Mutating a nanobody against a bacterial JAMM protein

The surface covered by this nanobody was a long target loop of mixed aromatic and charged residues, flanked by helices and by nonpolar side chains from nearby strands. It belonged to a Bacillaceae protein annotated as proteasome lid subunit RPN8/RPN11, with a Jab1/MPN metalloenzyme (JAMM) motif. Nothing here was measured: every structure and every effect on binding was predicted.

Target sequence: MDNHLKTIYLPAYIEKKMIQHTRECLPYETCGLLSGTTNHITSIWELESEIKHRYRYFVSKEKVDKTMEAVESKREQVLAIYHSHPTAQPVPSKEDILHHPEPQICMLIVSLQAEPVVWQGYTIADGQYYHRPIVIV

Starting nanobody: QVKLEESGGGLVQAGRSLRLSCAASEHISGPAVIGWFRQAPGKERESVAVIFLDDGEISYADSVKGRFTISRDNAKKTLYLQMNSLKPEDTAVYYCAAFDGGIFYDNSWGQGTQVTVSS

Structure prediction before any mutation:
């Protein structure tokens, strides 16, 4: 079965933490990880970009590795990677698609170009993006 | 993986200049960004000046704009940071780094070179 097509369940309190994290980093892009079991998100991991830039972000391998160790110690797996677009629509750029690690991991983009904040989830496969259902629980 | 070595750090009086160099062990192909970062005692590491290799854009931290200039010499595989009008607040370990972009890609960091600015 192709898990990158399954609906992801996102708790409302985690959605709020994600949005707040992206607001706190304005006017710059930021990112983080959402982890859980199967298709249910249970944890959020805010990451800090190595640069302050309006449409680019990078996280060091050591920061990612430390976070992945913490995810594994909770017996969870990464279900989504989120990042923010401070001034753009919540649509993947070519760079977002190119650097996305695996189709199983959802790409979640939070757009802060306007209020209210909107976000979209995507499956990234074969150089293309497809909407992925995410349900708030 | 490319190795990066910084040099040129030291003790300098406020108002003076230093030039940092970062030598790469081999030709760098493919990283999305290369640049200088610094970490002052008790503070988190911050970007100072970076070059985005896809379009050549240069970005500076607000605290160094107009005083610092990043440049590189591709023939020598060397990245430079010209630091003018140094202030005590510029005291930090300065790191050269290269990133491929996003998260989940390899990056390279130098070991750092200390810059100390005395008043």

Residues are numbered sequentially along each chain, not by an antibody scheme. Mutations were always in the binder, and each trial was made from, and compared with, the best design so far.

Trial 1 changed F to S at position 104 and N to D at position 107, both in CDR3. The phenylalanine had rested against target L33, V64, M68, I81 and P101, and the asparagine had hydrogen-bonded to the backbone of target K61. Predicted affinity rose sharply, and both mutations were kept. S104 lay against target F58 and S60 and formed a backbone hydrogen bond with V59, while D107 retained the bond to K61 and also packed against it. A small residue may have let CDR3 settle along the target loop, though neither mutation was tested alone.

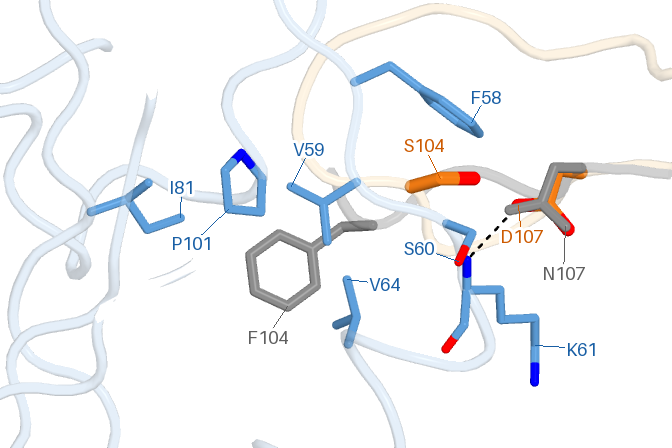
F to S at position 104 and N to D at position 107 near target F58 through K61, with old side chains gray, new ones orange and target residues blue. In every panel, a dashed line is a polar contact in that particular model; the discussion ignores those that don't recur across predictions.

Trial 2 changed E to D at position 57, in CDR2, and D to N at position 107. The glutamate had hydrogen-bonded to target H53 and Y55 and formed a salt bridge with R56; the aspartate had held target K61. The calculation strongly disfavored the pair. The shorter D57 reached only target H53, and N107 merely grazed the loop. Either mutation could have been responsible.

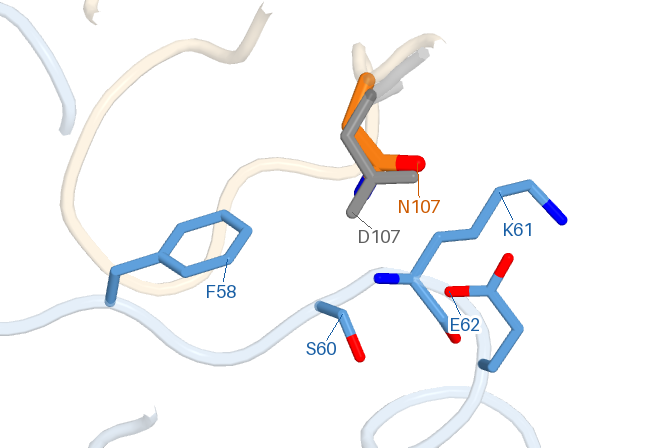
D to N at position 107, beside target F58, S60, K61 and E62.

Trial 3 again changed E to D at position 57, now with D to E at position 107, starting from the same contacts with target H53, Y55, R56 and K61. Predicted binding was greatly reduced. E107 preserved the bond to target K61 and touched S60, while D57 again reached only H53. Suspicion fell on the shared mutation, although position 107 might also have required aspartate.

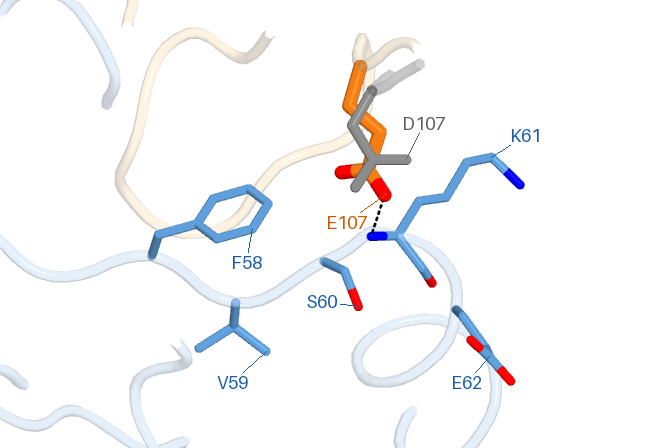
D to E at position 107, beside target F58 through E62.

Trial 4 changed E to S at position 57 and D to E at position 100, in CDR3. The glutamate had engaged target H53, Y55 and R56, and the aspartate had touched target H99. Predicted binding was essentially unchanged, and the mutations were not adopted. E100 still touched target H99, but S57 only brushed R56. Unless E100 compensated, the contacts of binder E57 were dispensable, so their loss alone hardly explained the preceding two trials.

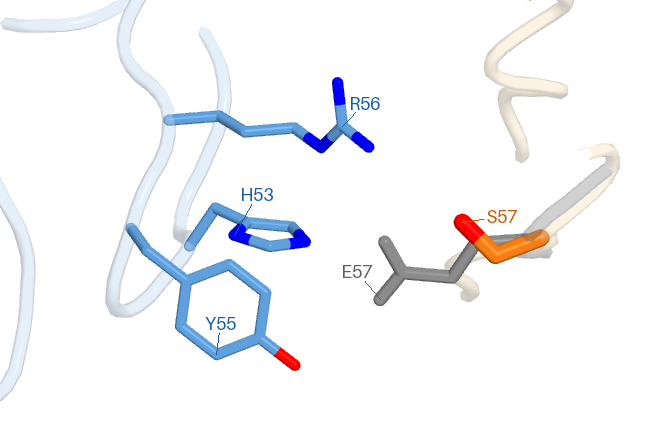
E to S at position 57, with target H53, Y55 and R56.

Trial 5 changed D to M at position 100 and S to R at position 104. The aspartate had touched target H99, and the serine had lain along target F58, V59 and S60. Predicted affinity fell steeply. M100 found no stable partner, and R104 turned to target H99, giving up the backbone bond to V59. Binder G102 also lost its bond to target Y57, suggesting that the backbone pairing had been disturbed.

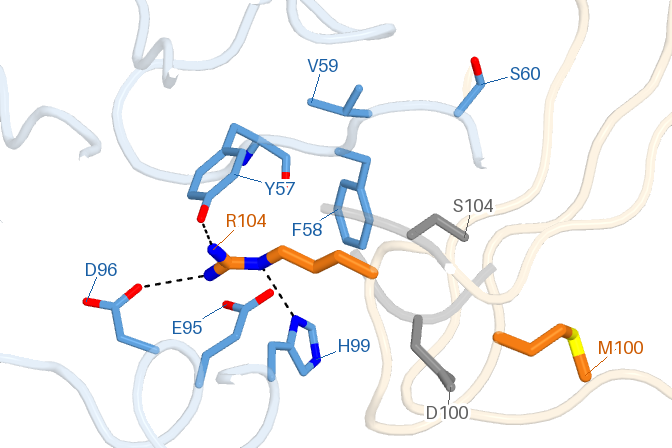
S to R at position 104 and D to M at position 100, near target F58, V59, S60 and H99.

Trial 6 changed P to L at position 31, in CDR1, and G to W at position 102, in CDR3. The proline had touched target L98, and the glycine had paired with the backbone of target Y57 and V59. The combination was predicted to be very harmful. L31 had no lasting contact. W102 spread across target Y57, F58, E95 and H99 but lost the backbone bond to Y57, and framework contacts with target I51 disappeared. The bulky ring may have shifted the whole binder.

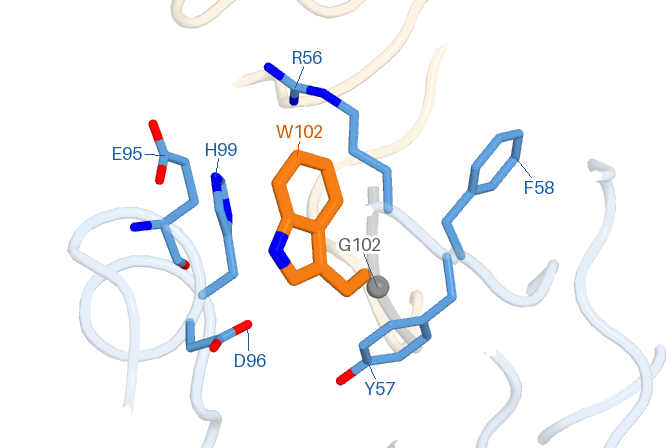
G to W at position 102, among target Y57, F58, E95 and H99.

Trial 7 changed D to V at position 55, in CDR2, and F to H at position 99, in CDR3. The aspartate had formed a salt bridge with target R56, and the phenylalanine had leaned on target F58. By the model, this variant was less likely to bind. The histidine still met F58, but V55 scarcely reached R56, and binder E57 lost its links to target Y55 and R56. Leaving that arginine without its acidic partners was a plausible cost.

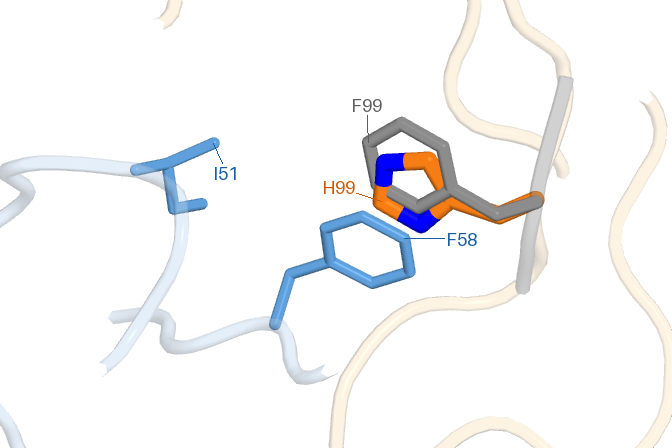
F to H at position 99, with target I51 and F58.

Trial 8 changed I to T at position 103 and D to E at position 106, both in CDR3. The isoleucine had nestled against target C31, V64 and I81, whereas the aspartate had only skimmed target K61. Predicted binding was greatly reduced. The variant could not be placed reliably on the target, so its contacts were unknown. A smaller, polar side chain in a nonpolar pocket seemed the likelier cause.

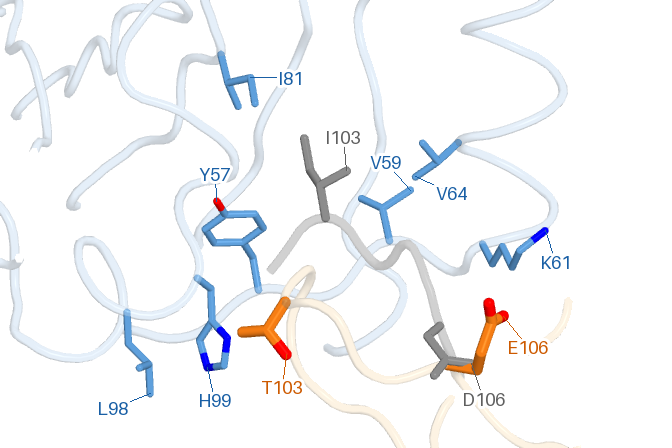
I to T at position 103 and D to E at position 106, laid onto the earlier design's pose near target V59, K61, V64 and I81.

Trial 9 changed D to H at position 100 and G to L at position 101. The aspartate had touched target H99, and the glycine had made only glancing contact with target Y57 and H99. The calculation favored the pair, which entered the best design so far. The histidine stayed on target H99, L101 packed against R56 and H99, and binder D107 gained contact with target F58 and S60. Leucine probably filled unused space, though removing a negative charge may also have helped.

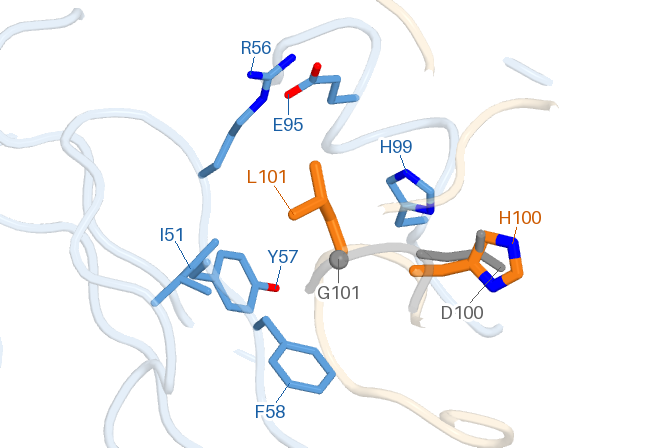
G to L at position 101 and D to H at position 100, near target R56, Y57, E95 and H99.

Trial 10 changed F to W at position 99 and G to D at position 102. The phenylalanine had rested on target F58, and the glycine had paired with target Y57 and V59. Predicted affinity fell. W99 added contact with target I51. D102 hydrogen-bonded to target H99 but lost the backbone bond to Y57 and sat near D96. Charge repulsion and poorer backbone pairing may have outweighed the gains.

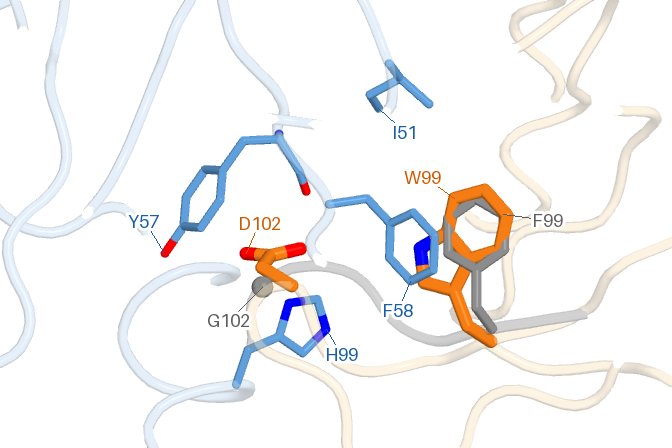
G to D at position 102 and F to W at position 99, with target I51, Y57, F58 and H99.

Trial 11 changed D to S at position 54, in CDR2, and Y to L at position 105, in CDR3. The aspartate had sat close to target E95, another acid, and the tyrosine had touched target P101. Predicted binding was improved, and both mutations were carried forward. S54 hydrogen-bonded to target R56 and E95, while L105 hardly met the target. The likeliest explanation was that a neutral hydroxyl had replaced repulsion with hydrogen bonding.

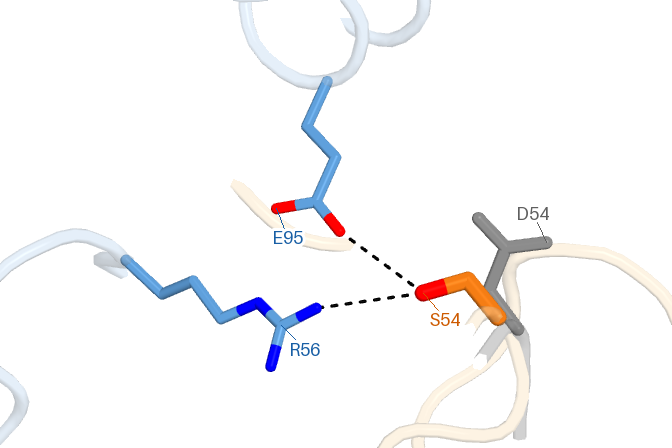
D to S at position 54, with target R56 and E95.

Trial 12 changed L to A at position 101 and D to G at position 106. The leucine had packed against target R56 and H99, and the aspartate had skimmed target K61. The pair was predicted to be harmful. A101 made only faint contacts, G106 remained peripheral, and binder D107 stopped packing against K61. This supported a role for the leucine's bulk, although glycine could also have loosened CDR3.

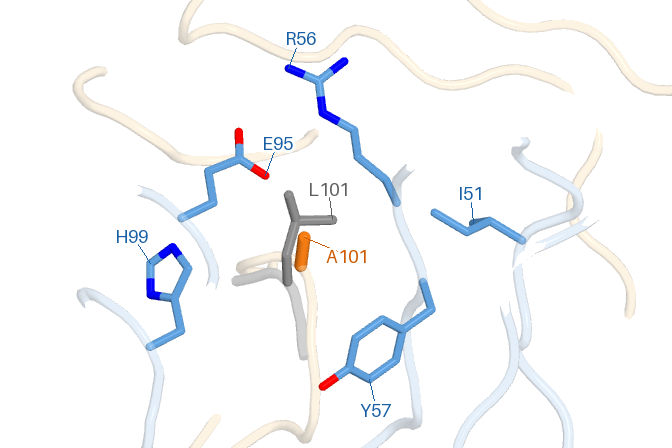
L to A at position 101, near target R56, Y57, E95 and H99.

Trial 13 changed L to P at position 101 and G to L at position 102. The leucine had covered target R56 and H99, and the glycine had paired with target Y57 and V59. The calculation disfavored this variant. L102 kept the backbone bonds and touched target Y57, D96 and H99, but the proline traded R56 for E95, and binder S54 lost its bond to E95. Either proline's rigidity or crowding at position 102 could have been to blame.

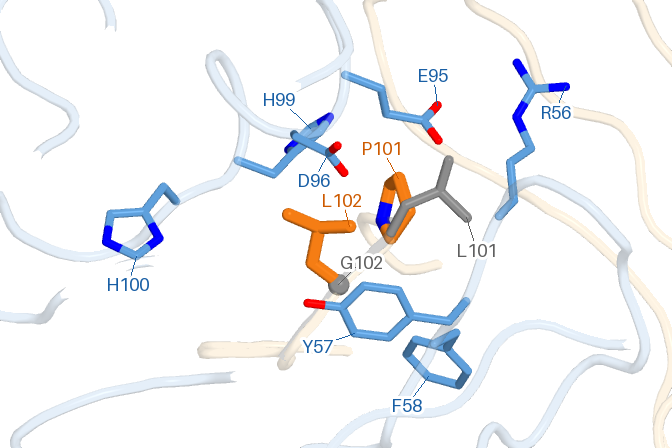
G to L at position 102 and L to P at position 101, near target R56, Y57, E95, D96 and H99.

Trial 14 changed S to A at position 104 and L to V at position 105. The serine had lain along target F58, V59 and S60, while the leucine had grazed target K61 and P101. The pair was predicted to be harmless, but offered no clear gain and was not kept. A104 preserved the backbone bond to V59, and V105 stayed peripheral. The serine's hydroxyl was apparently unnecessary.

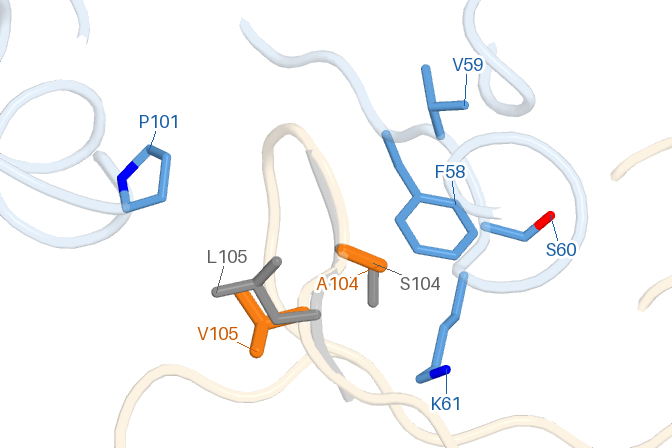
S to A at position 104 and L to V at position 105, with target F58 through K61 and P101.

Trial 15 changed I to L at position 103 and D to N at position 106. The isoleucine had sat among target Y57, V59, V64 and I81, and the aspartate had brushed target K61. Predicted affinity stayed about level, and the best design so far was retained. L103 touched the same residues, and N106 remained marginal. The pocket seemed to accept either aliphatic shape.

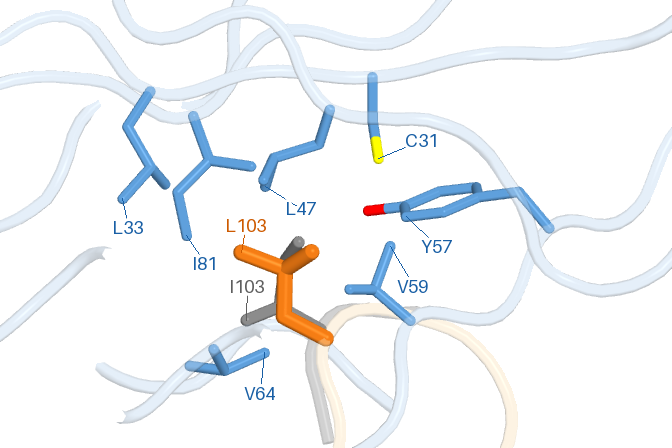
I to L at position 103, among target Y57, V59, V64 and I81.

Trial 16 changed F to L at position 52, in CDR2, and I to T at position 103. The phenylalanine had covered target I51, H53 and R56, and the isoleucine had occupied the nonpolar pocket. The model made this variant far less likely to bind. L52 retained only target R56, and T103 only V64. Lost packing at both sites probably contributed, echoing the earlier result with threonine.

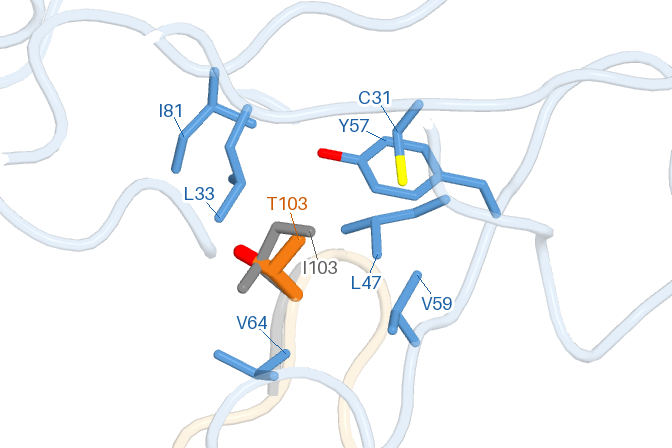
I to T at position 103, among target Y57, V59, V64 and I81.

Trial 17 changed I to Y at position 103 and S to Q at position 104. The isoleucine had occupied the same pocket, and the serine had followed target F58, V59 and S60. Predicted binding was reduced. Yet Y103 additionally reached target C31, G32, L33 and L47 and hydrogen-bonded to the backbone of G32 and Y82, while Q104 kept the bond to V59. The contacts did not explain the result; strain from larger side chains was one possibility.

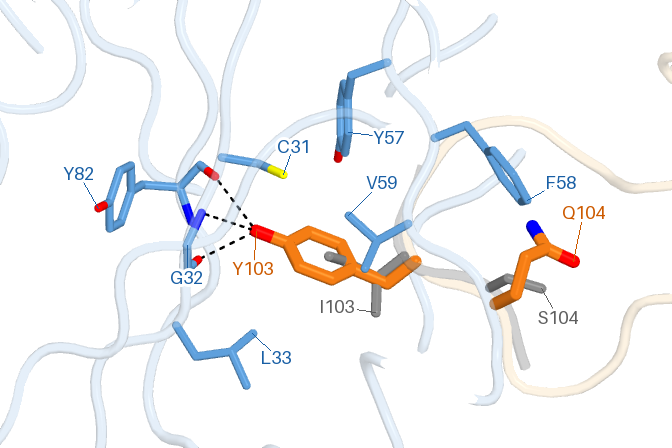
I to Y at position 103 and S to Q at position 104, near target G32, L33, F58, V59 and Y82.

The best design overall came from trial 11. It carried D to S at position 54, D to H at 100, G to L at 101, F to S at 104, Y to L at 105 and N to D at 107. Its predicted binding was greatly improved over the start, and its interface was modelled with confidence.

Final nanobody: QVKLEESGGGLVQAGRSLRLSCAASEHISGPAVIGWFRQAPGKERESVAVIFLSDGEISYADSVKGRFTISRDNAKKTLYLQMNSLKPEDTAVYYCAAFHLGISLDDSWGQGTQVTVSS

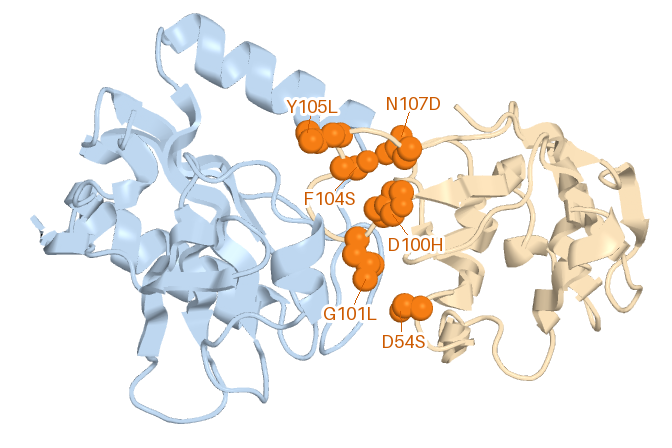
The whole final complex, with the target pale blue, the binder pale orange and side chains that differ from the start as orange spheres.

The predictions favored a binder whose CDR3 ran along the backbone of target Y57 and V59. That meant leucine at position 101 against target R56 and H99, glycine at 102, isoleucine or leucine at 103 in the pocket by target V64 and I81, serine or alanine at 104, and aspartate at 107 beside target K61. Binder positions 105 and 106 made little contact and tolerated conservative changes. Around this core, the favored design placed its aromatic F37, F99 and W109 on target F58, its F52 on target I51, H53 and R56, its neutral S54 beside target E95, and its acidic D55 beside target R56.

The calculation disfavored variants with larger residues at binder positions 102 or 104, threonine or tyrosine at 103, alanine or proline at 101, aspartate at 57, or an acid close to target E95 or D96. Because mutations came in pairs, each of these preferences remained an inference. Across the trials, added contacts alone did not ensure higher predicted affinity; the better guide was side chains that fitted the available space and left the backbone pairing intact.